The starting design is a 124-residue nanobody that sits against the helices and loops of a ribosomal protein eL8/eL30/eS12/Gadd45 domain-containing protein from the Mycoplasma mycoides group. All structures and binding effects described here are computed, not measured.

Target sequence: MQKDKLLKAIGMAYTSNNLITGFRLLEEIKLKKVKFVILSSDMGLAQQKKYINKCLSRNIECVFNVLTKQELSKACGKDILVAIGLKDDNFIKLIKSNL

Starting nanobody: EVQLVESGGGVVQPGGSLRLSCAASGFTISNYVLYWYRQAAGIERELIASISTGGTAKYVDSVKGRFTISRDNSENTMYLQMNSLRAEDTGLYYCTALKYEDNLYRPVDAEEYWGQGTLVTVSS

Co-folded model of the target and the binder:
């Protein structure tokens, strides 16, 4: 894993308005408007499993043991960021290449 | 045939300890995230602990500091050490296994494997 490249790719996706974050993410997963999800490794157990289960039921790929909340938040310039979603294939490829 | 078998349940007094086992057959646990759930009478199953493929444990607040989840990939078994047991810990305890690949979870199969459960009763 190339963590600095991964965080830069996430930051690029964020600044280009290609990340789904915050309260909307779970709803976008339910509607299958998201193709790839990153869950923070240190989010609460019940919440993390809820997101995993929703991704499974929608056939959406996710990772959940790679980045902390602090790392996600730093990459996007936000105070607290628990999870992110992506729908753009090019950003998904770039991010997956650095996992 | 894929199977998870829980064991180690029993009757204990408050403050007592039990060690639960979850033995897997038909697959190797090394590529799986493992979970413990419990179910009290008349209540939905609740997730209480998880352990990643790399051995990182997580707990819900109600069991933190009292319960310890662990895995032994060489014995194909997961454990739950339960200390300082309370009456509210009474219930049927289930283990589950969810497949996980390196750094990327892929939804290959929506179904988790489940056991039949082992009963834990905490009473004076």

Numbering is sequential along each chain. The binder's V33, Y100 and Y105 gather around target F64, while its Y35 and L47 rest on target L45 and K49. In CDR2, S50 and K58 also meet target L45. From CDR3, P107 lies against target L56, and R106 and E112 form salt bridges with target E61 and K49, respectively.

It would seem from the prediction that L104Y, in CDR3, leaves affinity where it was. Leucine only grazes target E61, C62, V63 and K96, whereas tyrosine settles against target F36, V63 and L99. The added hydrophobic contact brings no evident benefit, so the starting design remains the running best.

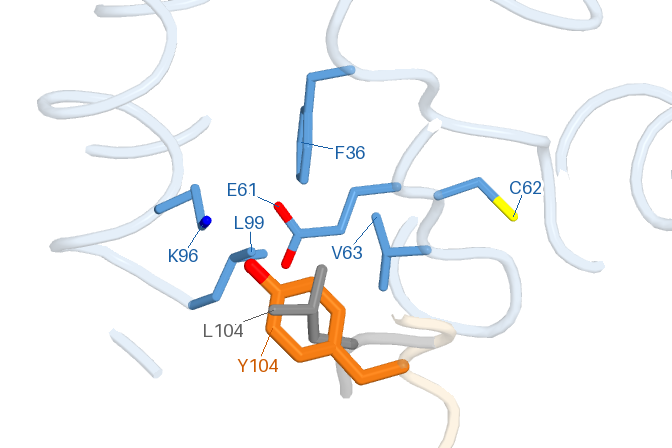
L104Y is shown with the old side chain in gray, the new one in orange, and target F36, E61, C62, V63, K96 and L99 in blue. Dashes in these pictures mark polar contacts in a single prediction; the text follows the consensus of the predictions, so the two can differ.

R106Y probably impairs binding, as modelled. Arginine pairs with the negative charge of target E61, which neutral tyrosine cannot do. That loss is a plausible cause, but the variant cannot be placed reliably on the target, so its contacts are unknown. Arginine stays.

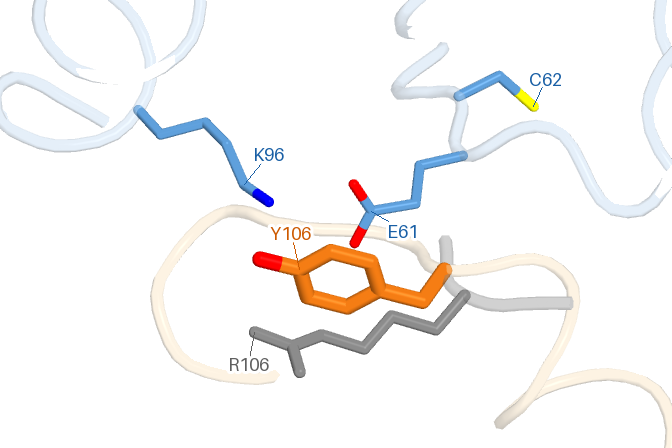
R106Y is shown with target E61, C62 and K96.

Checked in silico, Y100I looks like a large upgrade. Tyrosine lies against target F64 and hydrogen-bonds to target N65. Isoleucine keeps only the F64 contact, while binder L104 gains one with target E61. A compact aliphatic side chain may fit beside the phenylalanine ring well enough to outweigh a hydrogen bond that water could also supply. This design becomes the running best.

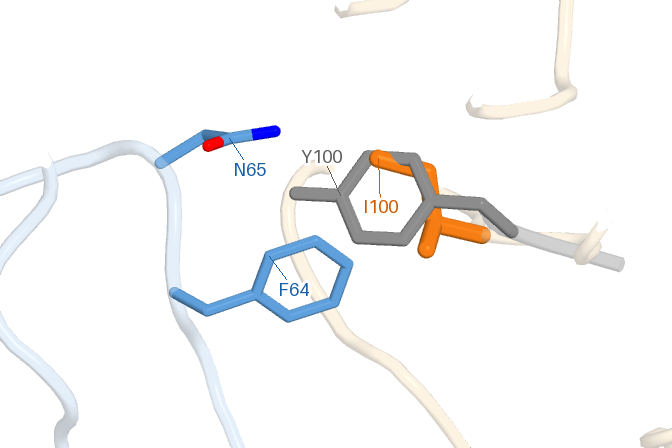
Y100I is shown with target F64 and N65.

V108A, further along CDR3, would seem to leave predicted affinity higher. Valine hardly reaches target N59, whereas alanine hydrogen-bonds to it through the backbone. Any help from the side chain is presumably indirect, perhaps because removing valine's branches lets the loop settle. The replacement is carried forward with Y100I.

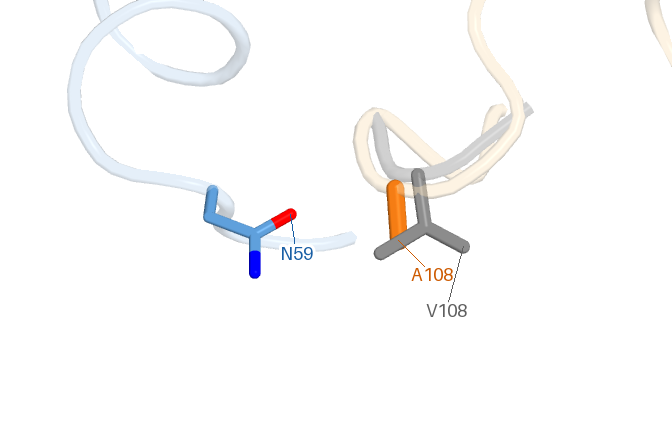
V108A is shown with target N59.

Y105L probably improves binding, according to the prediction. Both residues touch target L56, C62 and F64 and make a backbone-to-backbone hydrogen bond with C62. Leucine gives up contact with target I52, and binder R106 loses some packing against target E61. The gain may therefore reflect a more comfortable fit in this hydrophobic patch. Y105L joins the running best.

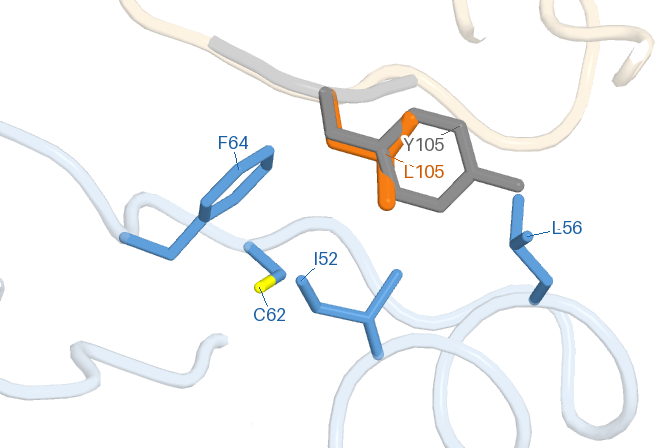
Y105L is shown with target I52, L56, C62 and F64.

In silico, P107V looks like a downgrade. Proline fits against target L56, N59, I60 and E61, and valine keeps all but L56. Binder L104 also loses target L99, and binder L105 loses target F64. Proline's ring restricts the backbone, so it may be holding these neighbours in position. It is retained.

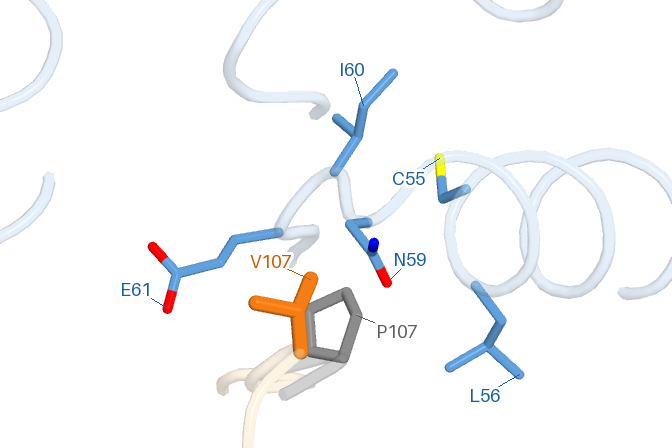
P107V is shown with target C55, L56, N59, I60 and E61.

It would seem that R106K leaves computed affinity about the same. Lysine only brushes target E61, where arginine forms a salt bridge. Both are positive, which suggests that a favourable charge nearby matters more than the exact bridge. The running best keeps arginine.

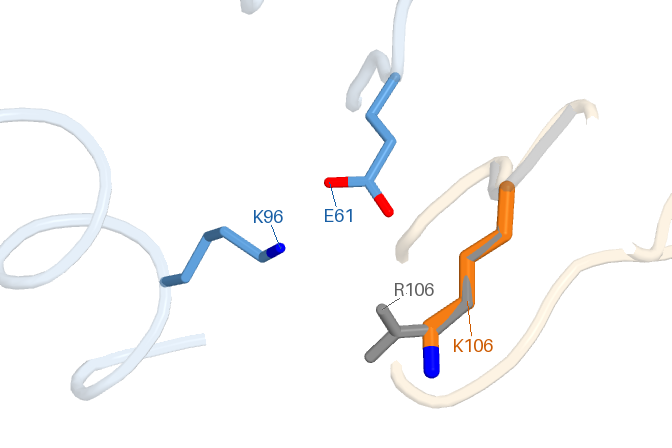
R106K is shown with target E61 and K96.

R106D is predicted to impair binding severely. The salt bridge with target E61 is no longer possible, and no dependable bound arrangement emerges. Repulsion between aspartate and that glutamate is a reasonable inference, and it fits the series: positive is tolerated, neutral is worse and negative is far worse. The replacement is dropped.

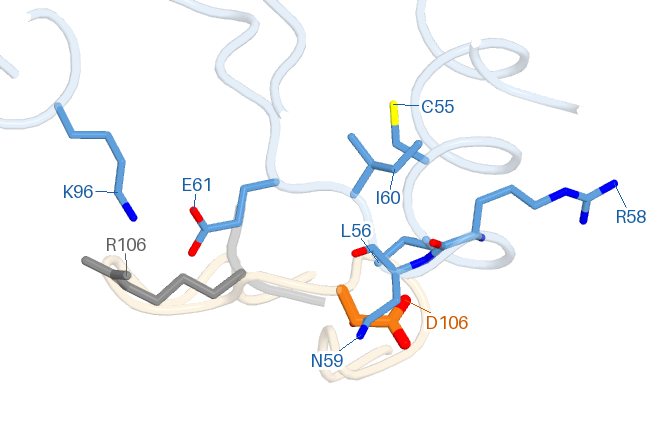
R106D is laid onto the earlier design's pose, among target residues including L56, N59, E61 and K96.

Checked computationally, A108P looks like a wash. In this comparison alanine and proline both just skim target N59, so alanine's earlier hydrogen bond may not be a stable feature. Binder L98 gains contact with target L56 as binder L105 loses target F64, possibly an even trade. Alanine stays.

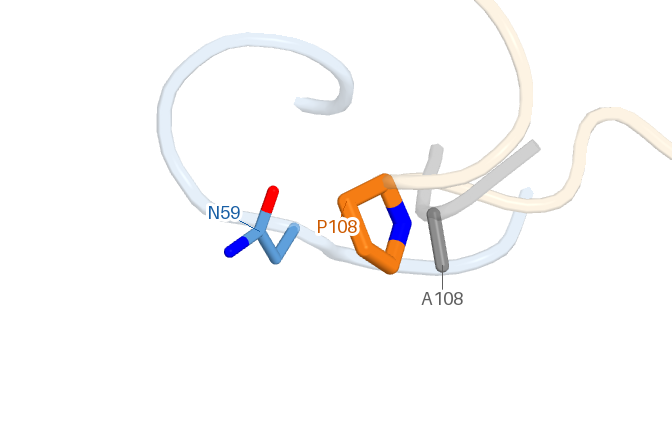
A108P is shown with target N59.

K58T, in CDR2, would seem to leave predicted affinity unchanged. Lysine hydrogen-bonds to the backbone of target S41 and M43 and leans on target L45. The shorter threonine loses those bonds and scarcely reaches L45, but binder S50 and V60 now press against it. Their packing may compensate, or the bonds may be worth little. Lysine is kept.

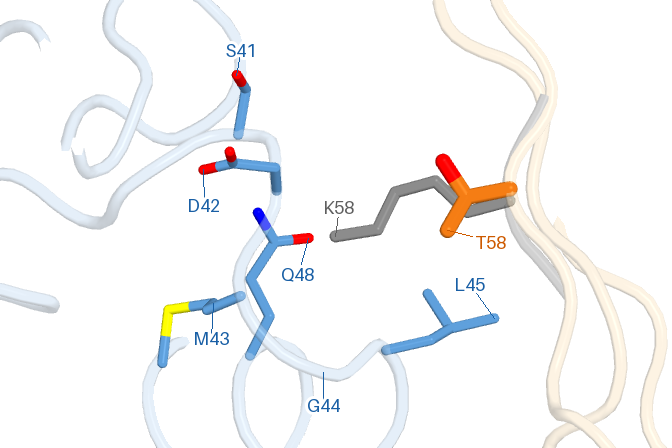
K58T is shown with target residues including S41, M43, L45 and Q48.

A110L, in CDR3, probably makes no difference to modelled binding. Alanine is almost out of reach of target L56, and leucine extends far enough to rest on it. Although two leucines are a good chemical match, the contact shows no net benefit, and the running best stands.

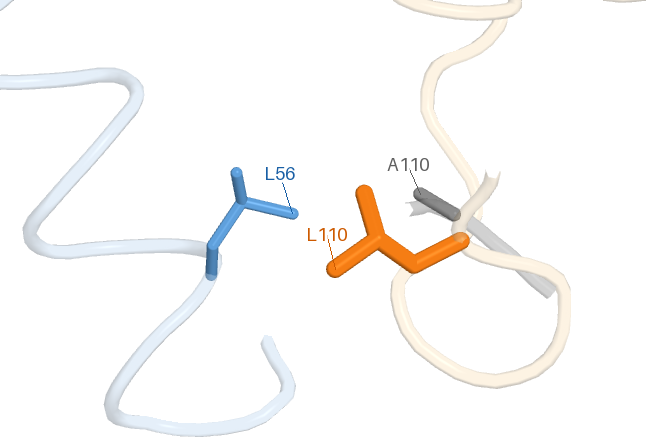
A110L is shown with target L56.

The in silico check makes L105I look like a downgrade. Isoleucine retains leucine's contacts with target L56, C62 and F64, keeps the backbone hydrogen bond, and adds target I52. The contacts alone do not explain the decline. Isoleucine branches right beside the backbone, which may fit less easily here. Leucine stays.

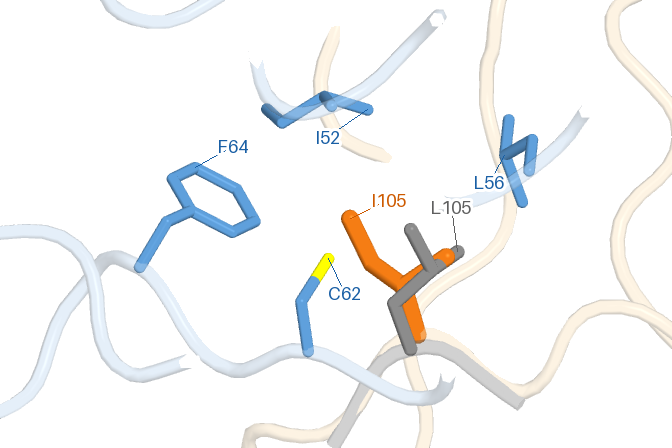
L105I is shown with target I52, L56, C62 and F64.

It would seem that N103V leaves expected affinity where it was. Asparagine lies against target V66, and valine reaches both V66 and target L99. Meanwhile binder L104 exchanges target L99 for target V63, so the loop may simply be sharing out the same hydrophobic surface differently. The replacement is not carried forward.

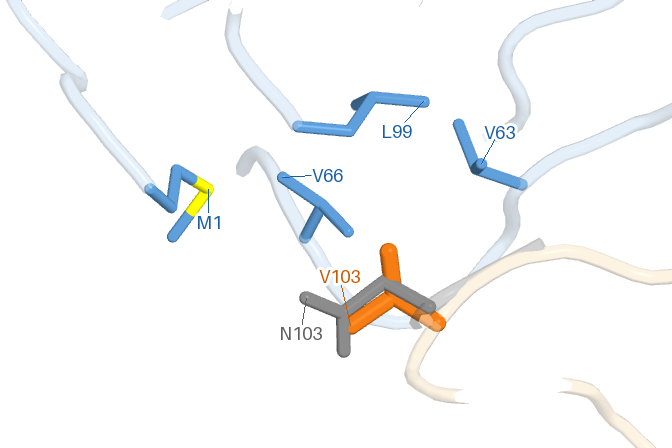
N103V is shown with target M1, V63, V66 and L99.

S50F, in CDR2, probably has no effect on predicted binding. Serine makes only glancing contact with target L45, while phenylalanine spans target L45 and F64. Binder L105 loses its own contact with F64, which may cancel any gain. Serine remains.

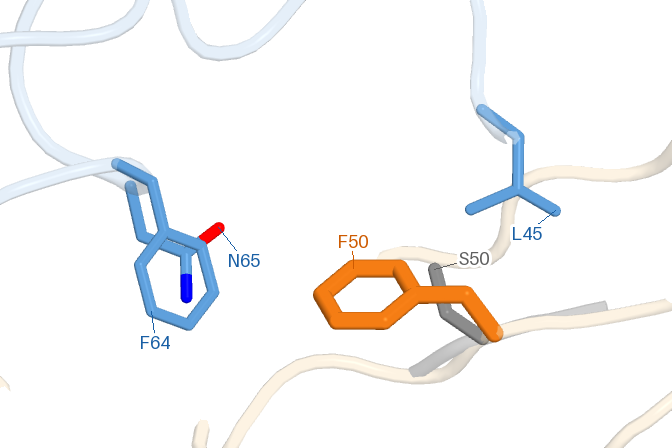
S50F is shown with target L45, F64 and N65.

Checked in silico, Y35Q in CDR1 looks like a step down. Tyrosine lies along target K49, whereas glutamine hydrogen-bonds to it. Elsewhere, binder S50 and V60 gain contact with target L45, and binder K58 swaps its hydrogen bond to target M43 for one to target N65. Lysine has a long hydrocarbon stem, and covering it with a ring may be worth more than these new contacts. Tyrosine is retained.

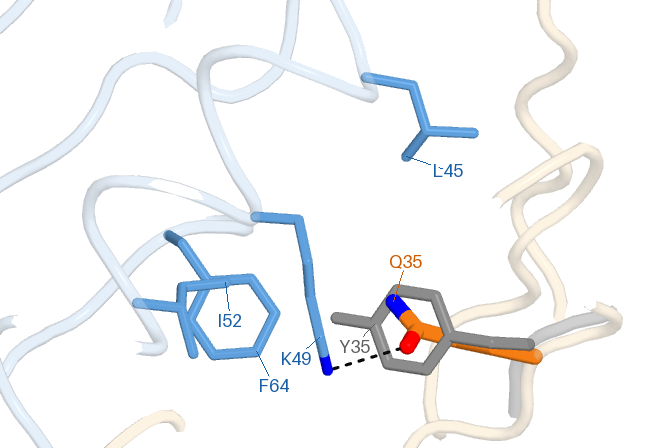
Y35Q is shown with target L45, K49, I52 and F64.

Y59F, in CDR2, would seem to leave computed affinity as it is. Either ring only grazes target L45, so the hydroxyl that distinguishes them appears to do little at the interface. The running best is unchanged.

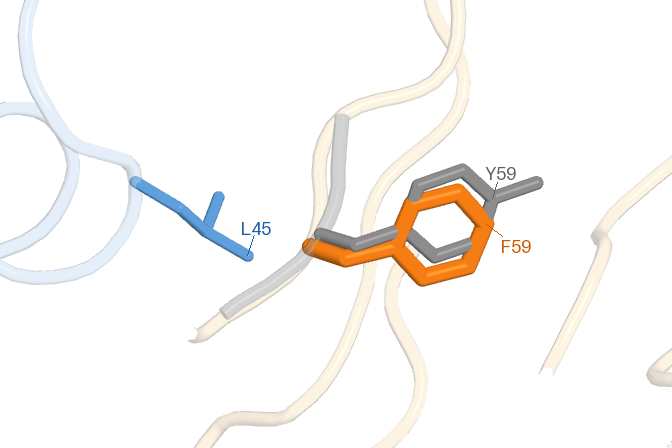
Y59F is shown with target L45.

L105V probably weakens binding, as modelled. Valine preserves the contacts with target L56, C62 and F64 and the backbone hydrogen bond. Binder S50, R106 and A110 even gain packing against target L45, E61 and L56, respectively, so the contacts offer no clear cause. Valine shares isoleucine's branch beside the backbone, supporting the idea that this shape suits the site poorly. Leucine is kept.

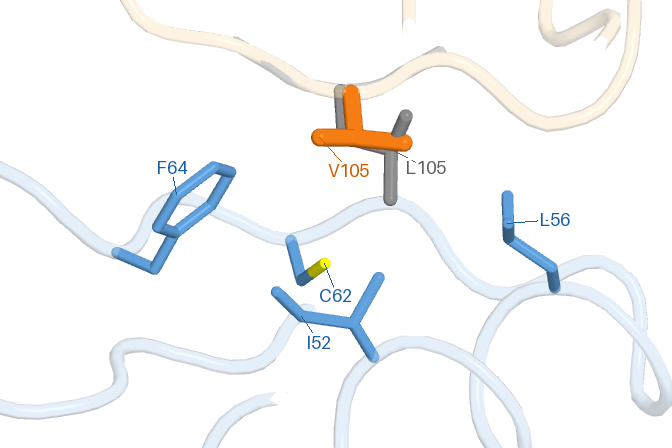
L105V is shown with target I52, L56, C62 and F64.

In silico, P107Q looks like a large downgrade. Of proline's contacts with target L56, N59, I60 and E61, glutamine keeps only N59. Binder R106 gains packing against target E61, but binder L104 loses target L99. A flexible polar residue seems to supply neither proline's compact nonpolar surface nor its backbone restraint, and the replacement is set aside.

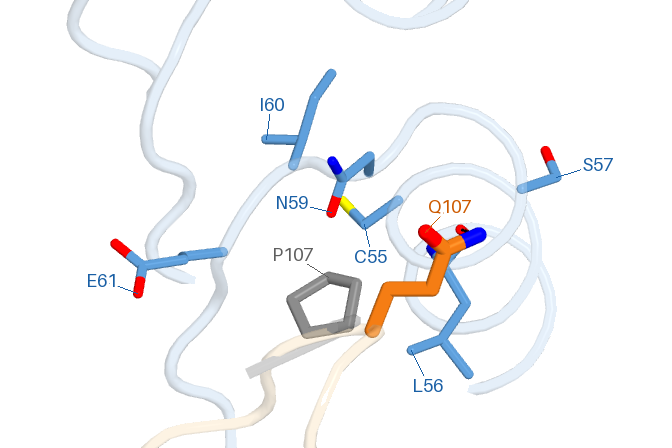
P107Q is shown with target residues including L56, N59, I60 and E61.

The best design overall combines Y100I, Y105L and V108A. It is predicted to bind far better than the starting design, and its interface is modelled with confidence.

Its sequence: EVQLVESGGGVVQPGGSLRLSCAASGFTISNYVLYWYRQAAGIERELIASISTGGTAKYVDSVKGRFTISRDNSENTMYLQMNSLRAEDTGLYYCTALKIEDNLLRPADAEEYWGQGTLVTVSS

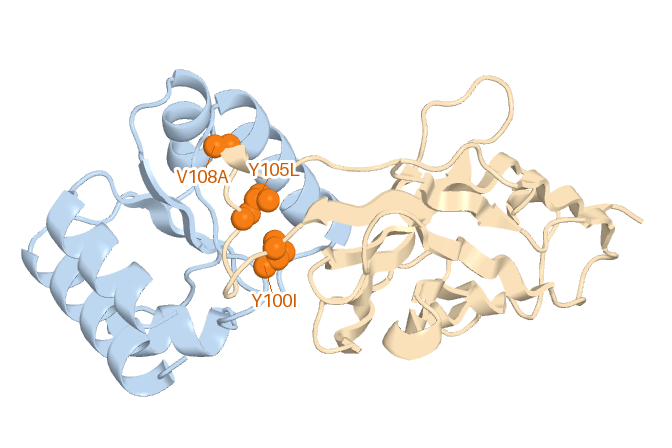
The final complex is shown with the target in pale blue, the binder in pale orange, and the side chains from Y100I, Y105L and V108A as orange spheres.

Against this target, the predictions favour a CDR3 shaped to the hydrophobic surface around target L56 and F64. On the binder, that means isoleucine over tyrosine at 100, leucine at 105 with its backbone bonded to target C62, proline at 107, and a compact residue such as alanine at 108. They also favour arginine or lysine at binder position 106, facing target E61, and tyrosine at binder position 35, against target K49. Binder V33, L47 and E112 contribute contacts too, though no replacement tests them.

The predictions argue against losing the positive charge at 106, especially to an acid, against tyrosine, isoleucine or valine at 105, against valine or glutamine at 107, and against glutamine at 35. Binder positions 50, 58, 59, 103, 104 and 110 accept the replacements tried without a predicted gain, which suggests that fit at the central positions counts for more than simply adding contacts.